# Exploring an antibody interface with a Bacillus DUF5659 protein

The target is a DUF5659 domain-containing protein from Bacillus.

Target sequence: MKYKDIYAKWLATELIKRGHELEKVVPNPERSKFYIFVFVNTEALIEDLVEITKAKHSLQKLVI

Starting antibody Fv, with each chain numbered sequentially: VH: QVQLVQSGAEVKKPGASVKVSCKAFGYTFLDYVIHWVRQAPGQGLEWVGWIIPVADIKRYAQKFQGRVTMTRDTSISTAYMELSRLRSDDTAVYYCARADLQSILDLDSWGQGTMVTVSS VL: DIQMTQSPSSVSASVGDRVTIACQASQYISNKLNWYQQRPGKAPQLLIYKASNLQSGVPSRFSGSGSGTDFTLTINSLQPEDFATYYCQQSKKSPATFGGGTKLEIK

Modelled complex:
């Protein structure tokens, strides 16, 4: 896929910090007042998504 | 009619900070990206960064990272750029410009510019 | 980052002339190339977006062409208000980067 849709603002913010290219922002047709952050899809983006998801899961375990 | 109106000229000493405002008129502020672009006297255009007001997300050019902060107040359709630890080579006209959310790097309307002079 | 090279840096021309300005990207940008006009003491104004589309209100004597890395702005039948500096800018990815500008002067 040429693009990757990101639905969470916090995740889009983190991907931008990591240098990923935001292509556009479009309204979410299924969720009023929410947006889809459309990123250029790269191998590095997918690697970061995996890393970020794993880090979030580990932090949740530390709080419990 | 689409218009971006910027705050007035500033004279600053090295080491100070400046905050420039950009108020939007004639369009839906939340549907657009706000860019900041500067132009030193007699020089070309240099991109500083963008903010997406609807999501409060930002991206800065690497040379400004750590010195620039872009914010907005959606209730008054206004974007801000603050540049800290000013030095003489920050002397420039600072422009805000907008871009549609579906074409985030197409700067289709520009403010009038704000001259920032940094002198010892 | 994508570097943009503009040529010539300046050109002298007369009212009624045809002028061509070139812009080259350091890497492939498809059609994601914009042109701006800046009159002395004024903010830039968008002329052309996505290589060849005229912005609303821009006279038809302006045209843009090219794709990939090589792009051209053409001004047919120059008018007095066209004497300004012209910038290309790639819109492919951040950071947005501009050419060095081409100053169009009256002969």
């Amino acid at each position: 896929m040429k693009y990757k849709d990101i639905y969470a603002k916090w995740l889009a913010t983190e991907l931008i910090k990591r240098g990923h290219e935001l292509e556009k922002v479009v309204p979410n047709p299924e969720r009023s007042k929410f947006y889809i952050f459309v990123f250029v899809n790269t191998e590095a983006l997918i690697e970061d998504l995996v890393e970020i998801t794993k880090a979030k899961h580990s932090l949740q375990k530390l709080v419990i | 009619q689409v218009q971006l109106v910027q705050s007035g000229a500033e004279v600053k000493k090295p080491g100070a900070s400046v905050k420039v405002s950009c108020k939007a008129f004639g369009y839906t502020f939340l549907d657009y990206v706000i860019h900041w672009v500067r132009q030193a006297p007699g020089q070309g255009l240099e991109w500083v960064g963008w903010i997406i007001p609807v999501a409060d997300i930002k991206r800065y050019a690497q040379k400004f990272q750590g010195r620039v902060t872009m914010t907005r107040d959606t209730s008054i359709s206004t974007a801000y750029m603050e540049l800290s630890r000013l030095r003489s080579d920050d002397t420039a006209v600072y422009y805000c410009a907008r871009a549609d959310l579906q074409s985030i790097l197409d700067l289709d309307s520009w403010g009038q510019g704000t001259m920032v002079t940094v002198s010892s | 980052d994508i570097q943009m090279t503009q040529s010539p840096s300046s050109v002298s021309a007369s009212v009624g002339d045809r002028v061509t300005i070139a812009c080259q990207a350091s890497q492939y940008i498809s059609n994601k190339l914009n042109w701006y006009q800046q009159r002395p003491g004024k903010a830039p104004q968008l002329l052309i977006y996505k290589a060849s589309n005229l912005q609303s209100g821009v006279p038809s004597r302006f045209s843009g062409s090219g794709s990939g890395t090589d792009f051209t702005l053409t001004i047919n039948s120059l008018q007095p208000e066209d004497f300004a500096t012209y910038y290309c800018q790639q819109s492919k990815k951040s950071p947005a980067t501009f050419g060095g500008g081409t100053k169009l002067e009256i002969k």

All structures and effects on binding described here are computed rather than measured, reflecting how a prediction model judges the interface.

## VH Ile104→Pro

What happens when proline takes the place of isoleucine in CDR-H3?

Prediction: The mutant underperforms the starting design by a wide margin in silico. VH Ile104 rests against target Leu22 and Glu23, whereas proline yields no reliable model of the complex. Its ring may both distort the loop and cover that surface poorly. The starting sequence remains the working design.

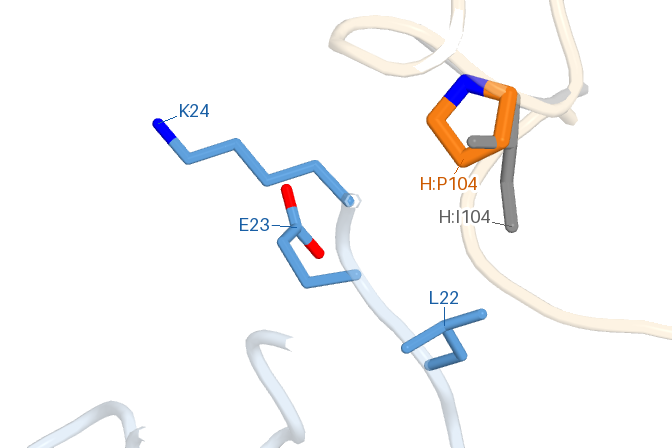
VH Ile104→Pro is shown with the old side chain in gray, the new one in orange, and target Leu22, Glu23 and Lys24 in blue. Dashes in these pictures mark polar contacts in a single prediction; the text goes by what most predictions agree on, which may be fewer bonds.

## VH Leu101→Glu and VH Gln102→Asp

How does CDR-H3 respond to two adjacent acidic residues?

Prediction: This pair falls far behind the working design. VH Leu101 normally packs against target Val25 and shares a backbone hydrogen bond with it, while VH Gln102 lies against target Val26. The mutant cannot be placed with confidence. Carboxylates plausibly suit these nonpolar valines poorly, though neither replacement can be blamed alone.

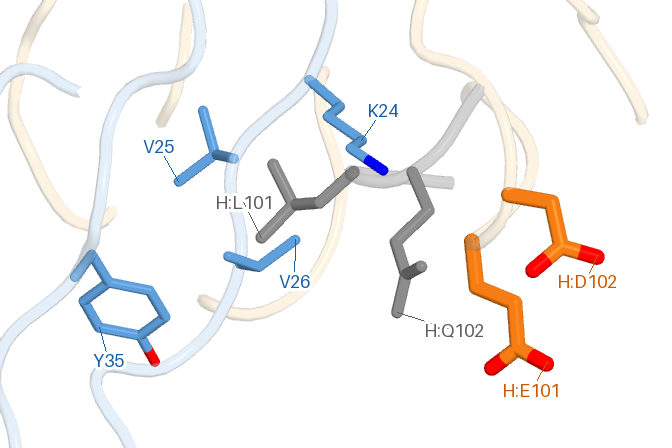
VH Leu101→Glu and Gln102→Asp are overlaid on the earlier pose beside target Lys24, Val25, Val26 and Tyr35.

## VH Ile57→Asn and VL Lys93→Arg

What follows from a polar residue in CDR-H2 and a different positive one in CDR-L3?

Prediction: The mutant underperforms in silico. VH Ile57 contacts target Ile16 and Phe37; asparagine keeps the first, loses the second and hydrogen-bonds to target Thr13. VL Arg93 meets target Glu21 as lysine does. Elsewhere, VH Trp50 reaches target Ile16, and VH Arg59 loses its bond to the target Gly19 backbone. Reduced nonpolar packing may be the cost, but the replacements are not separated.

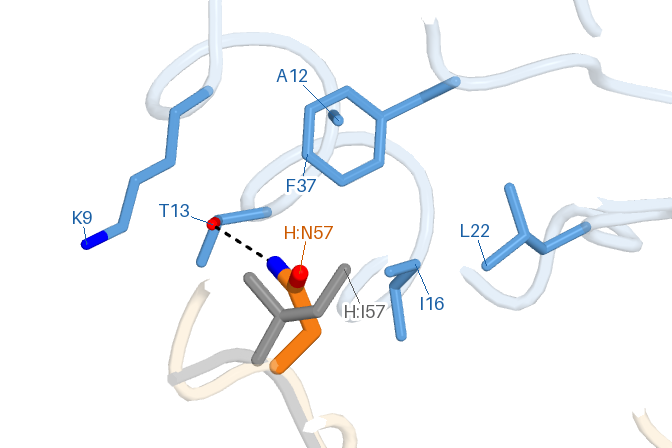
VH Ile57→Asn appears among target Lys9, Ala12, Thr13, Ile16, Leu22 and Phe37.

## VH Ile104→Val

Does removing one carbon from this CDR-H3 side chain matter?

Prediction: Valine heavily underperforms isoleucine in silico. The packing against target Leu22 and Glu23 gives way to an uncertain binding arrangement. Since valine is also branched and nonpolar, the full reach of isoleucine seems to matter, which would fit the proline result too.

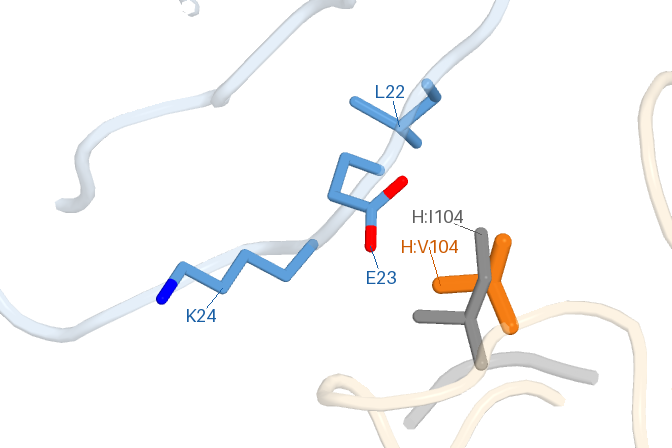
VH Ile104→Val is drawn with target Leu22, Glu23 and Lys24.

## VH Val33→Thr and VH Gln102→Asp

What do a hydroxyl in CDR-H1 and a carboxylate in CDR-H3 do together?

Prediction: The working design outperforms this mutant in silico. Neither residue at VH position 33 engages the target consistently. VH Asp102 only grazes target Lys24 and Val26, where glutamine packs against Val26, and VH Trp50 gains contact with target Ile16. The new charge may be unwelcome, although threonine could also alter the antibody's own loops.

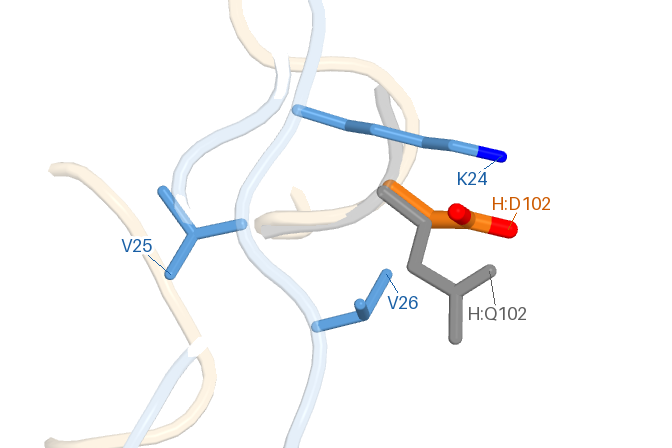
VH Gln102→Asp sits beside target Lys24, Val25 and Val26.

## VH Lys58→Trp

How does a large aromatic ring compare with lysine in CDR-H2?

Prediction: The two perform about equally in silico, and the working design keeps lysine. Either residue merely brushes target Ile16, consistent with a position at the edge of the interface.

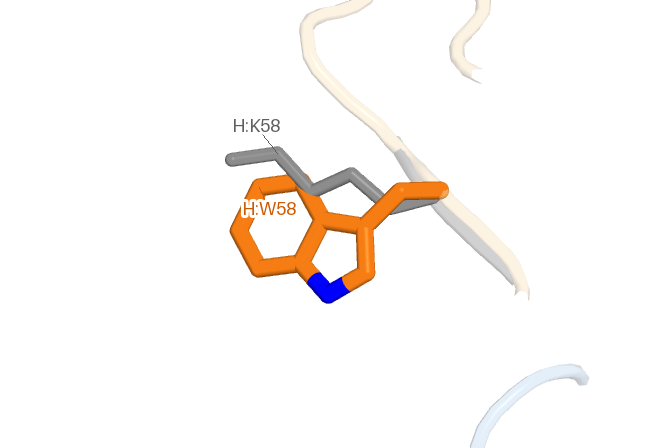
VH Lys58→Trp is shown with no target residue close enough to draw.

## VH Trp50→Phe

What is the effect of a smaller aromatic ring at the start of CDR-H2?

Prediction: Performance in silico drops sharply. VH Trp50 lies against target Leu22, but the phenylalanine mutant finds no dependable position on the target. Aromatic character alone appears insufficient; the broader indole may be needed to cover the leucine or support neighboring loops.

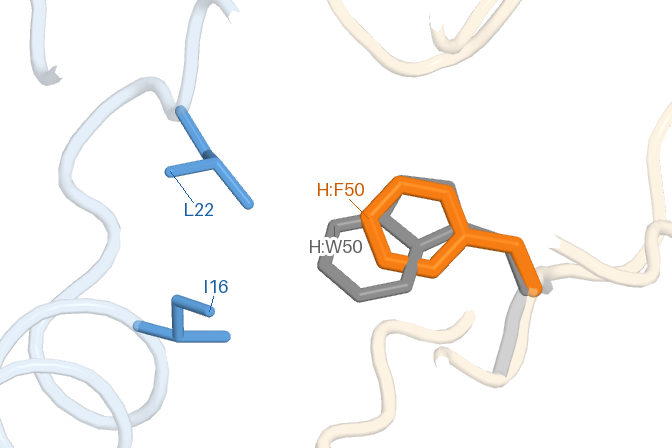
VH Trp50→Phe is drawn with target Ile16 and Leu22.

## VL Lys93→Arg and VL Ser94→Gly

How does CDR-L3 fare with arginine and glycine side by side?

Prediction: The mutant underperforms the working design in silico. Both positions keep their contacts with target Glu21, the first through packing and the second through a backbone hydrogen bond. However, VH Arg59 loses its bonds to the backbone of target Gly19 and His20. Glycine's flexibility or arginine's bulk may unsettle this neighboring VH residue.

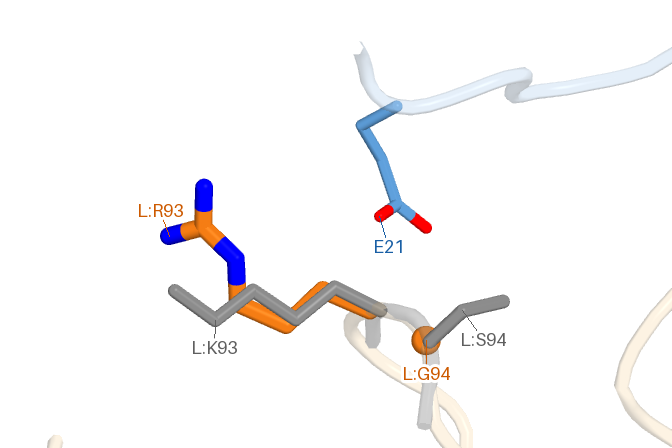
VL Lys93→Arg and Ser94→Gly appear with target Glu21.

## VL Ser94→Phe

What if the same CDR-L3 serine becomes phenylalanine?

Prediction: Phenylalanine underperforms serine by a large margin in silico. Its backbone still hydrogen-bonds to target Glu21, and VH Trp50 picks up target Ile16, but the salt bridge between VH Arg59 and target Glu21 disappears. A bulky nonpolar ring probably disturbs this charged cluster.

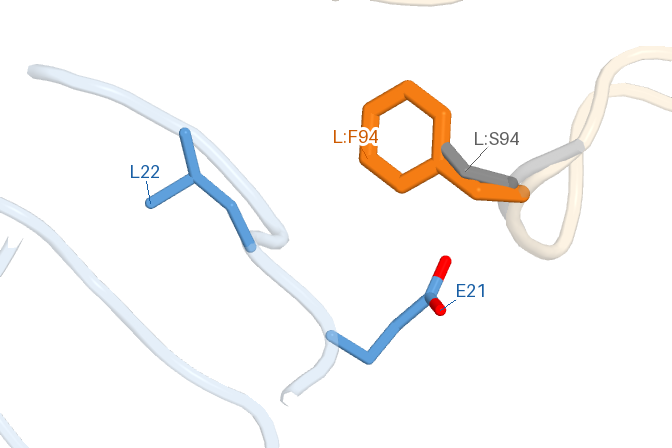
VL Ser94→Phe is shown near target Glu21 and Leu22.

## VH Ile104→Arg and VL Ser94→Arg

What comes of placing arginine in both CDR-H3 and CDR-L3?

Prediction: The mutant severely underperforms in silico. In the working design, VH Ile104 covers target Leu22 and Glu23, and the VL Ser94 backbone bonds to target Glu21. With the arginines, no trustworthy complex emerges. Nearby glutamates might seem to invite positive charge, but one or both long side chains may not fit.

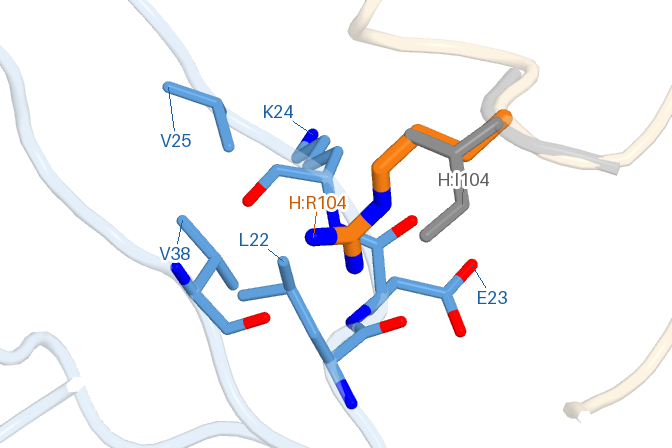
VH Ile104→Arg is overlaid on the earlier pose with target Leu22, Glu23, Lys24, Val25 and Val38.

## VH Ala55→Gly and VL Ser94→Pro

How does the design respond to glycine in CDR-H2 and proline in CDR-L3?

Prediction: It trails the working design badly, and its placement on the target is unresolved. VH Ala55 ordinarily touches target Phe37 and bonds through its backbone to target Lys9. Glycine removes its methyl group, while proline removes the backbone NH that VL Ser94 probably offers target Glu21. Either loss could contribute.

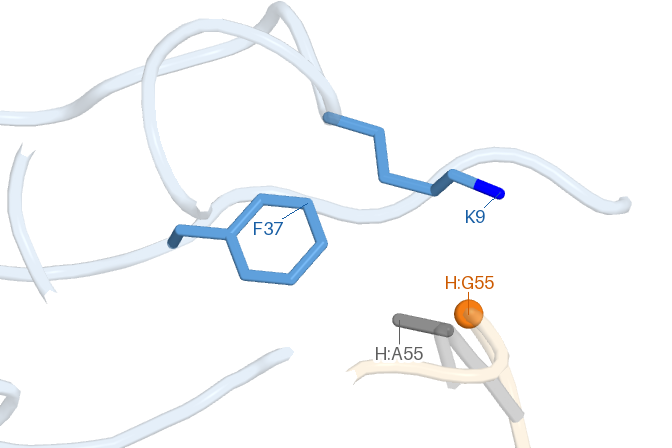
VH Ala55→Gly appears beside target Lys9 and Phe37.

## VH Ala55→Glu and VH Leu105→Lys

What happens when nonpolar residues in CDR-H2 and CDR-H3 become charged?

Prediction: The mutant outperforms in silico, and both replacements enter the working design. VH Glu55 keeps the backbone bond to target Lys9 and extends its packing from target Phe37 to Lys9 and Tyr35. Where leucine hardly reaches target Glu21, VH Lys105 forms a salt bridge with it and bonds to the target Leu22 backbone.

Meanwhile, VH Ile57 loses contact with target Ile16, as does VL Lys93 with target Glu21. Longer reach and complementary charge apparently outweigh those losses, though the credit belongs to the pair.

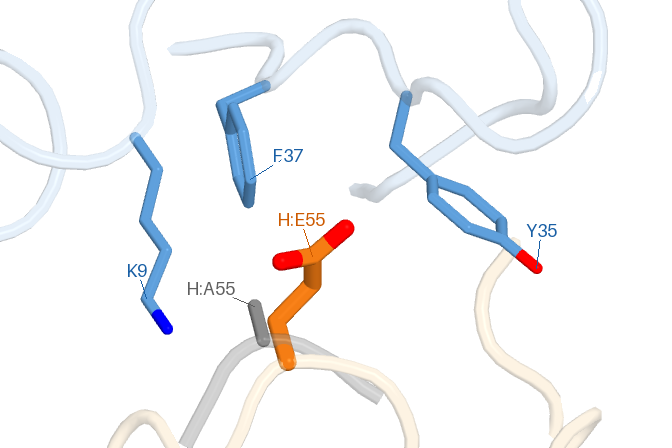
VH Ala55→Glu is drawn with target Lys9, Tyr35 and Phe37.

## VH Gln102→Ile

How does a branched nonpolar residue compare with glutamine in CDR-H3?

Prediction: The mutant roughly matches the new working design and is not adopted. Isoleucine gives up the packing against target Val26 and only skims target Glu23 and Lys24. That valine contact therefore seems dispensable in this setting.

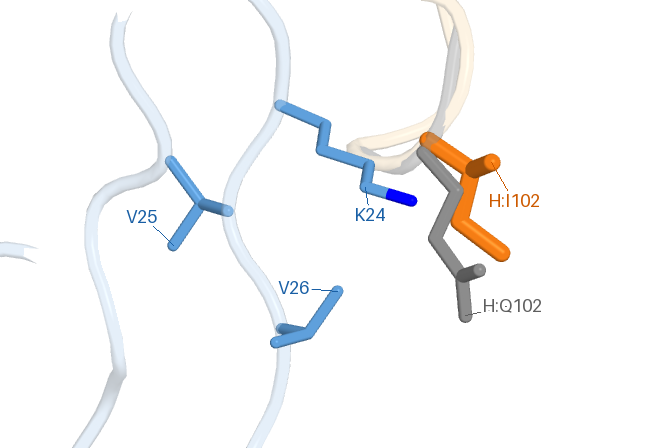
VH Gln102→Ile is shown with target Lys24, Val25 and Val26.

## VH Leu101→Tyr and VL Lys92→Ser

What results from tyrosine in CDR-H3 combined with serine in CDR-L3?

Prediction: The combination greatly underperforms in silico. VH Tyr101 preserves the backbone bond and packing with target Val25 and adds target Tyr35, while VH Gln102 loses target Val26. VL position 92 has only marginal contact with target Glu21 either way. These contacts do not explain so large a decline; ring bulk or the lost positive charge might contribute.

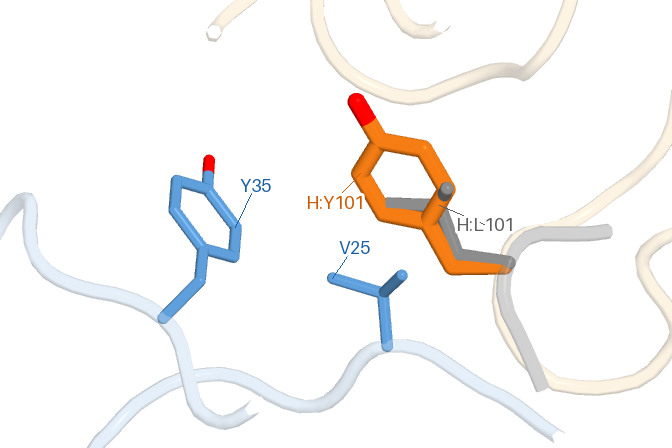
VH Leu101→Tyr sits near target Val25 and Tyr35.

## VH Lys58→Trp alongside Glu55 and Lys105

What does this CDR-H2 tryptophan do in the current working design?

Prediction: Here it outperforms lysine in silico and is carried forward. Both residues still just graze target Ile16, so the contacts leave the gain unexplained. The same replacement made little difference earlier, which suggests that its effect depends on the surrounding sequence.

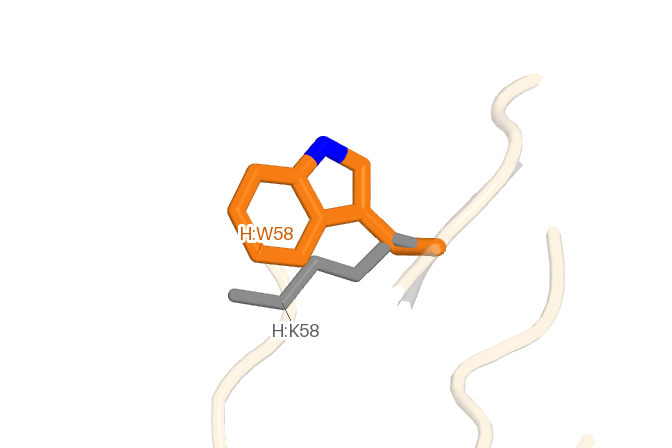
VH Lys58→Trp appears without target residues, as none is near enough to draw.

## VH Gln102→Met and VH Lys105→Asn

How does CDR-H3 fare with methionine and asparagine at these positions?

Prediction: The mutant underperforms the working design in silico. VH Met102 retains target Val26 and adds target Lys24, and VL Lys93 regains contact with target Glu21. VH Asn105, however, loses both the salt bridge to target Glu21 and the bond to the target Leu22 backbone. The extra packing probably cannot make up for lysine's charge and length, although the two effects are not isolated.

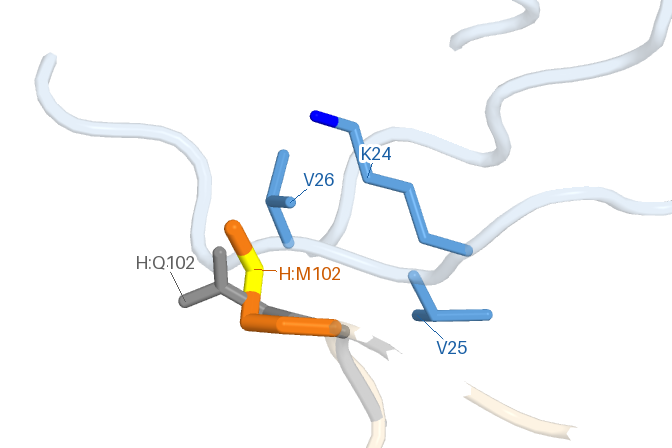
VH Gln102→Met is drawn beside target Lys24, Val25 and Val26.

## VL Ser94→Asp

What happens when the CDR-L3 serine becomes aspartate?

Prediction: Aspartate outperforms serine in silico and joins the working design. It keeps the backbone bond to target Glu21 and packs against that residue, giving up a further hydrogen bond that serine makes in this background. VH Trp50 and Ile57 gain packing against target Ile16 and VH Arg59 bonds to its backbone, while VH Ile57 leaves target Lys9.

The replacement brings two negative charges close together, which is normally costly. VH Arg59 and Lys105 may offset the repulsion, allowing a closer fit around target Ile16 to dominate.

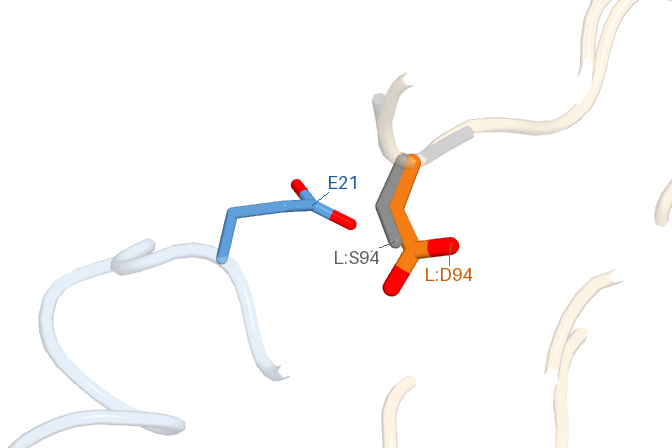
VL Ser94→Asp is shown next to target Glu21.

## The resulting design

The best design overall carries VH Ala55→Glu, VH Lys58→Trp, VH Leu105→Lys and VL Ser94→Asp. It far outperforms the starting design in silico, and its interface is predicted with confidence.

Final sequence: VH: QVQLVQSGAEVKKPGASVKVSCKAFGYTFLDYVIHWVRQAPGQGLEWVGWIIPVEDIWRYAQKFQGRVTMTRDTSISTAYMELSRLRSDDTAVYYCARADLQSIKDLDSWGQGTMVTVSS VL: DIQMTQSPSSVSASVGDRVTIACQASQYISNKLNWYQQRPGKAPQLLIYKASNLQSGVPSRFSGSGSGTDFTLTINSLQPEDFATYYCQQSKKDPATFGGGTKLEIK

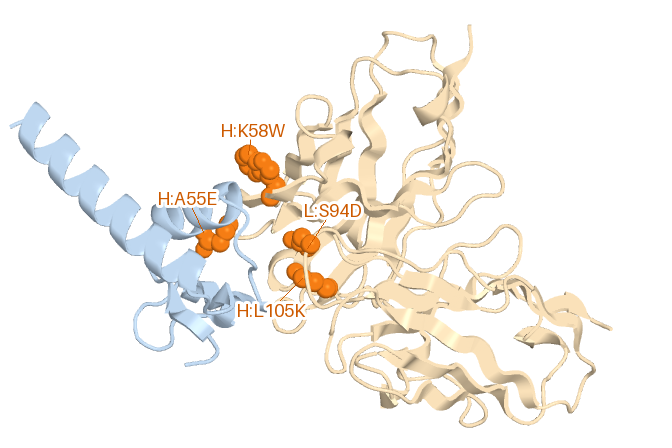
The whole final complex shows the target in pale blue and the binder in pale orange, with side chains that differ from the start as orange spheres.

## What this target wants from a binder

The predictions favor a closely fitted nonpolar core: VH Trp50 on target Ile16 and Leu22, VH Ile104 on target Leu22 and Glu23, and VH Ile57 on target Ile16 and Phe37. Flanking it, VH Leu101 pairs backbone to backbone with target Val25, VH Val54 meets target Tyr35, and VH Glu55 spans target Lys9, Tyr35 and Phe37.

They also favor long, positive side chains directed at the target's glutamates, with VH Arg59 and Lys105 bridging to Glu21 and VL Lys32 to Glu23. VL position 94 does best with a small polar residue that preserves its backbone bond, preferably aspartate in the final background. Toward the edge, VH position 102 accepts glutamine or isoleucine, and tryptophan at VH position 58 helps in the presence of VH Glu55 and Lys105.

The clearest predicted penalties come from shrinking VH Trp50 or Ile104, putting proline at VH position 104, or placing phenylalanine at VL position 94. Paired replacements suggest, less firmly, avoiding acids at VH positions 101 and 102, tyrosine at VH position 101, asparagine at VH positions 57 and 105, and glycine, proline or arginine at VL position 94.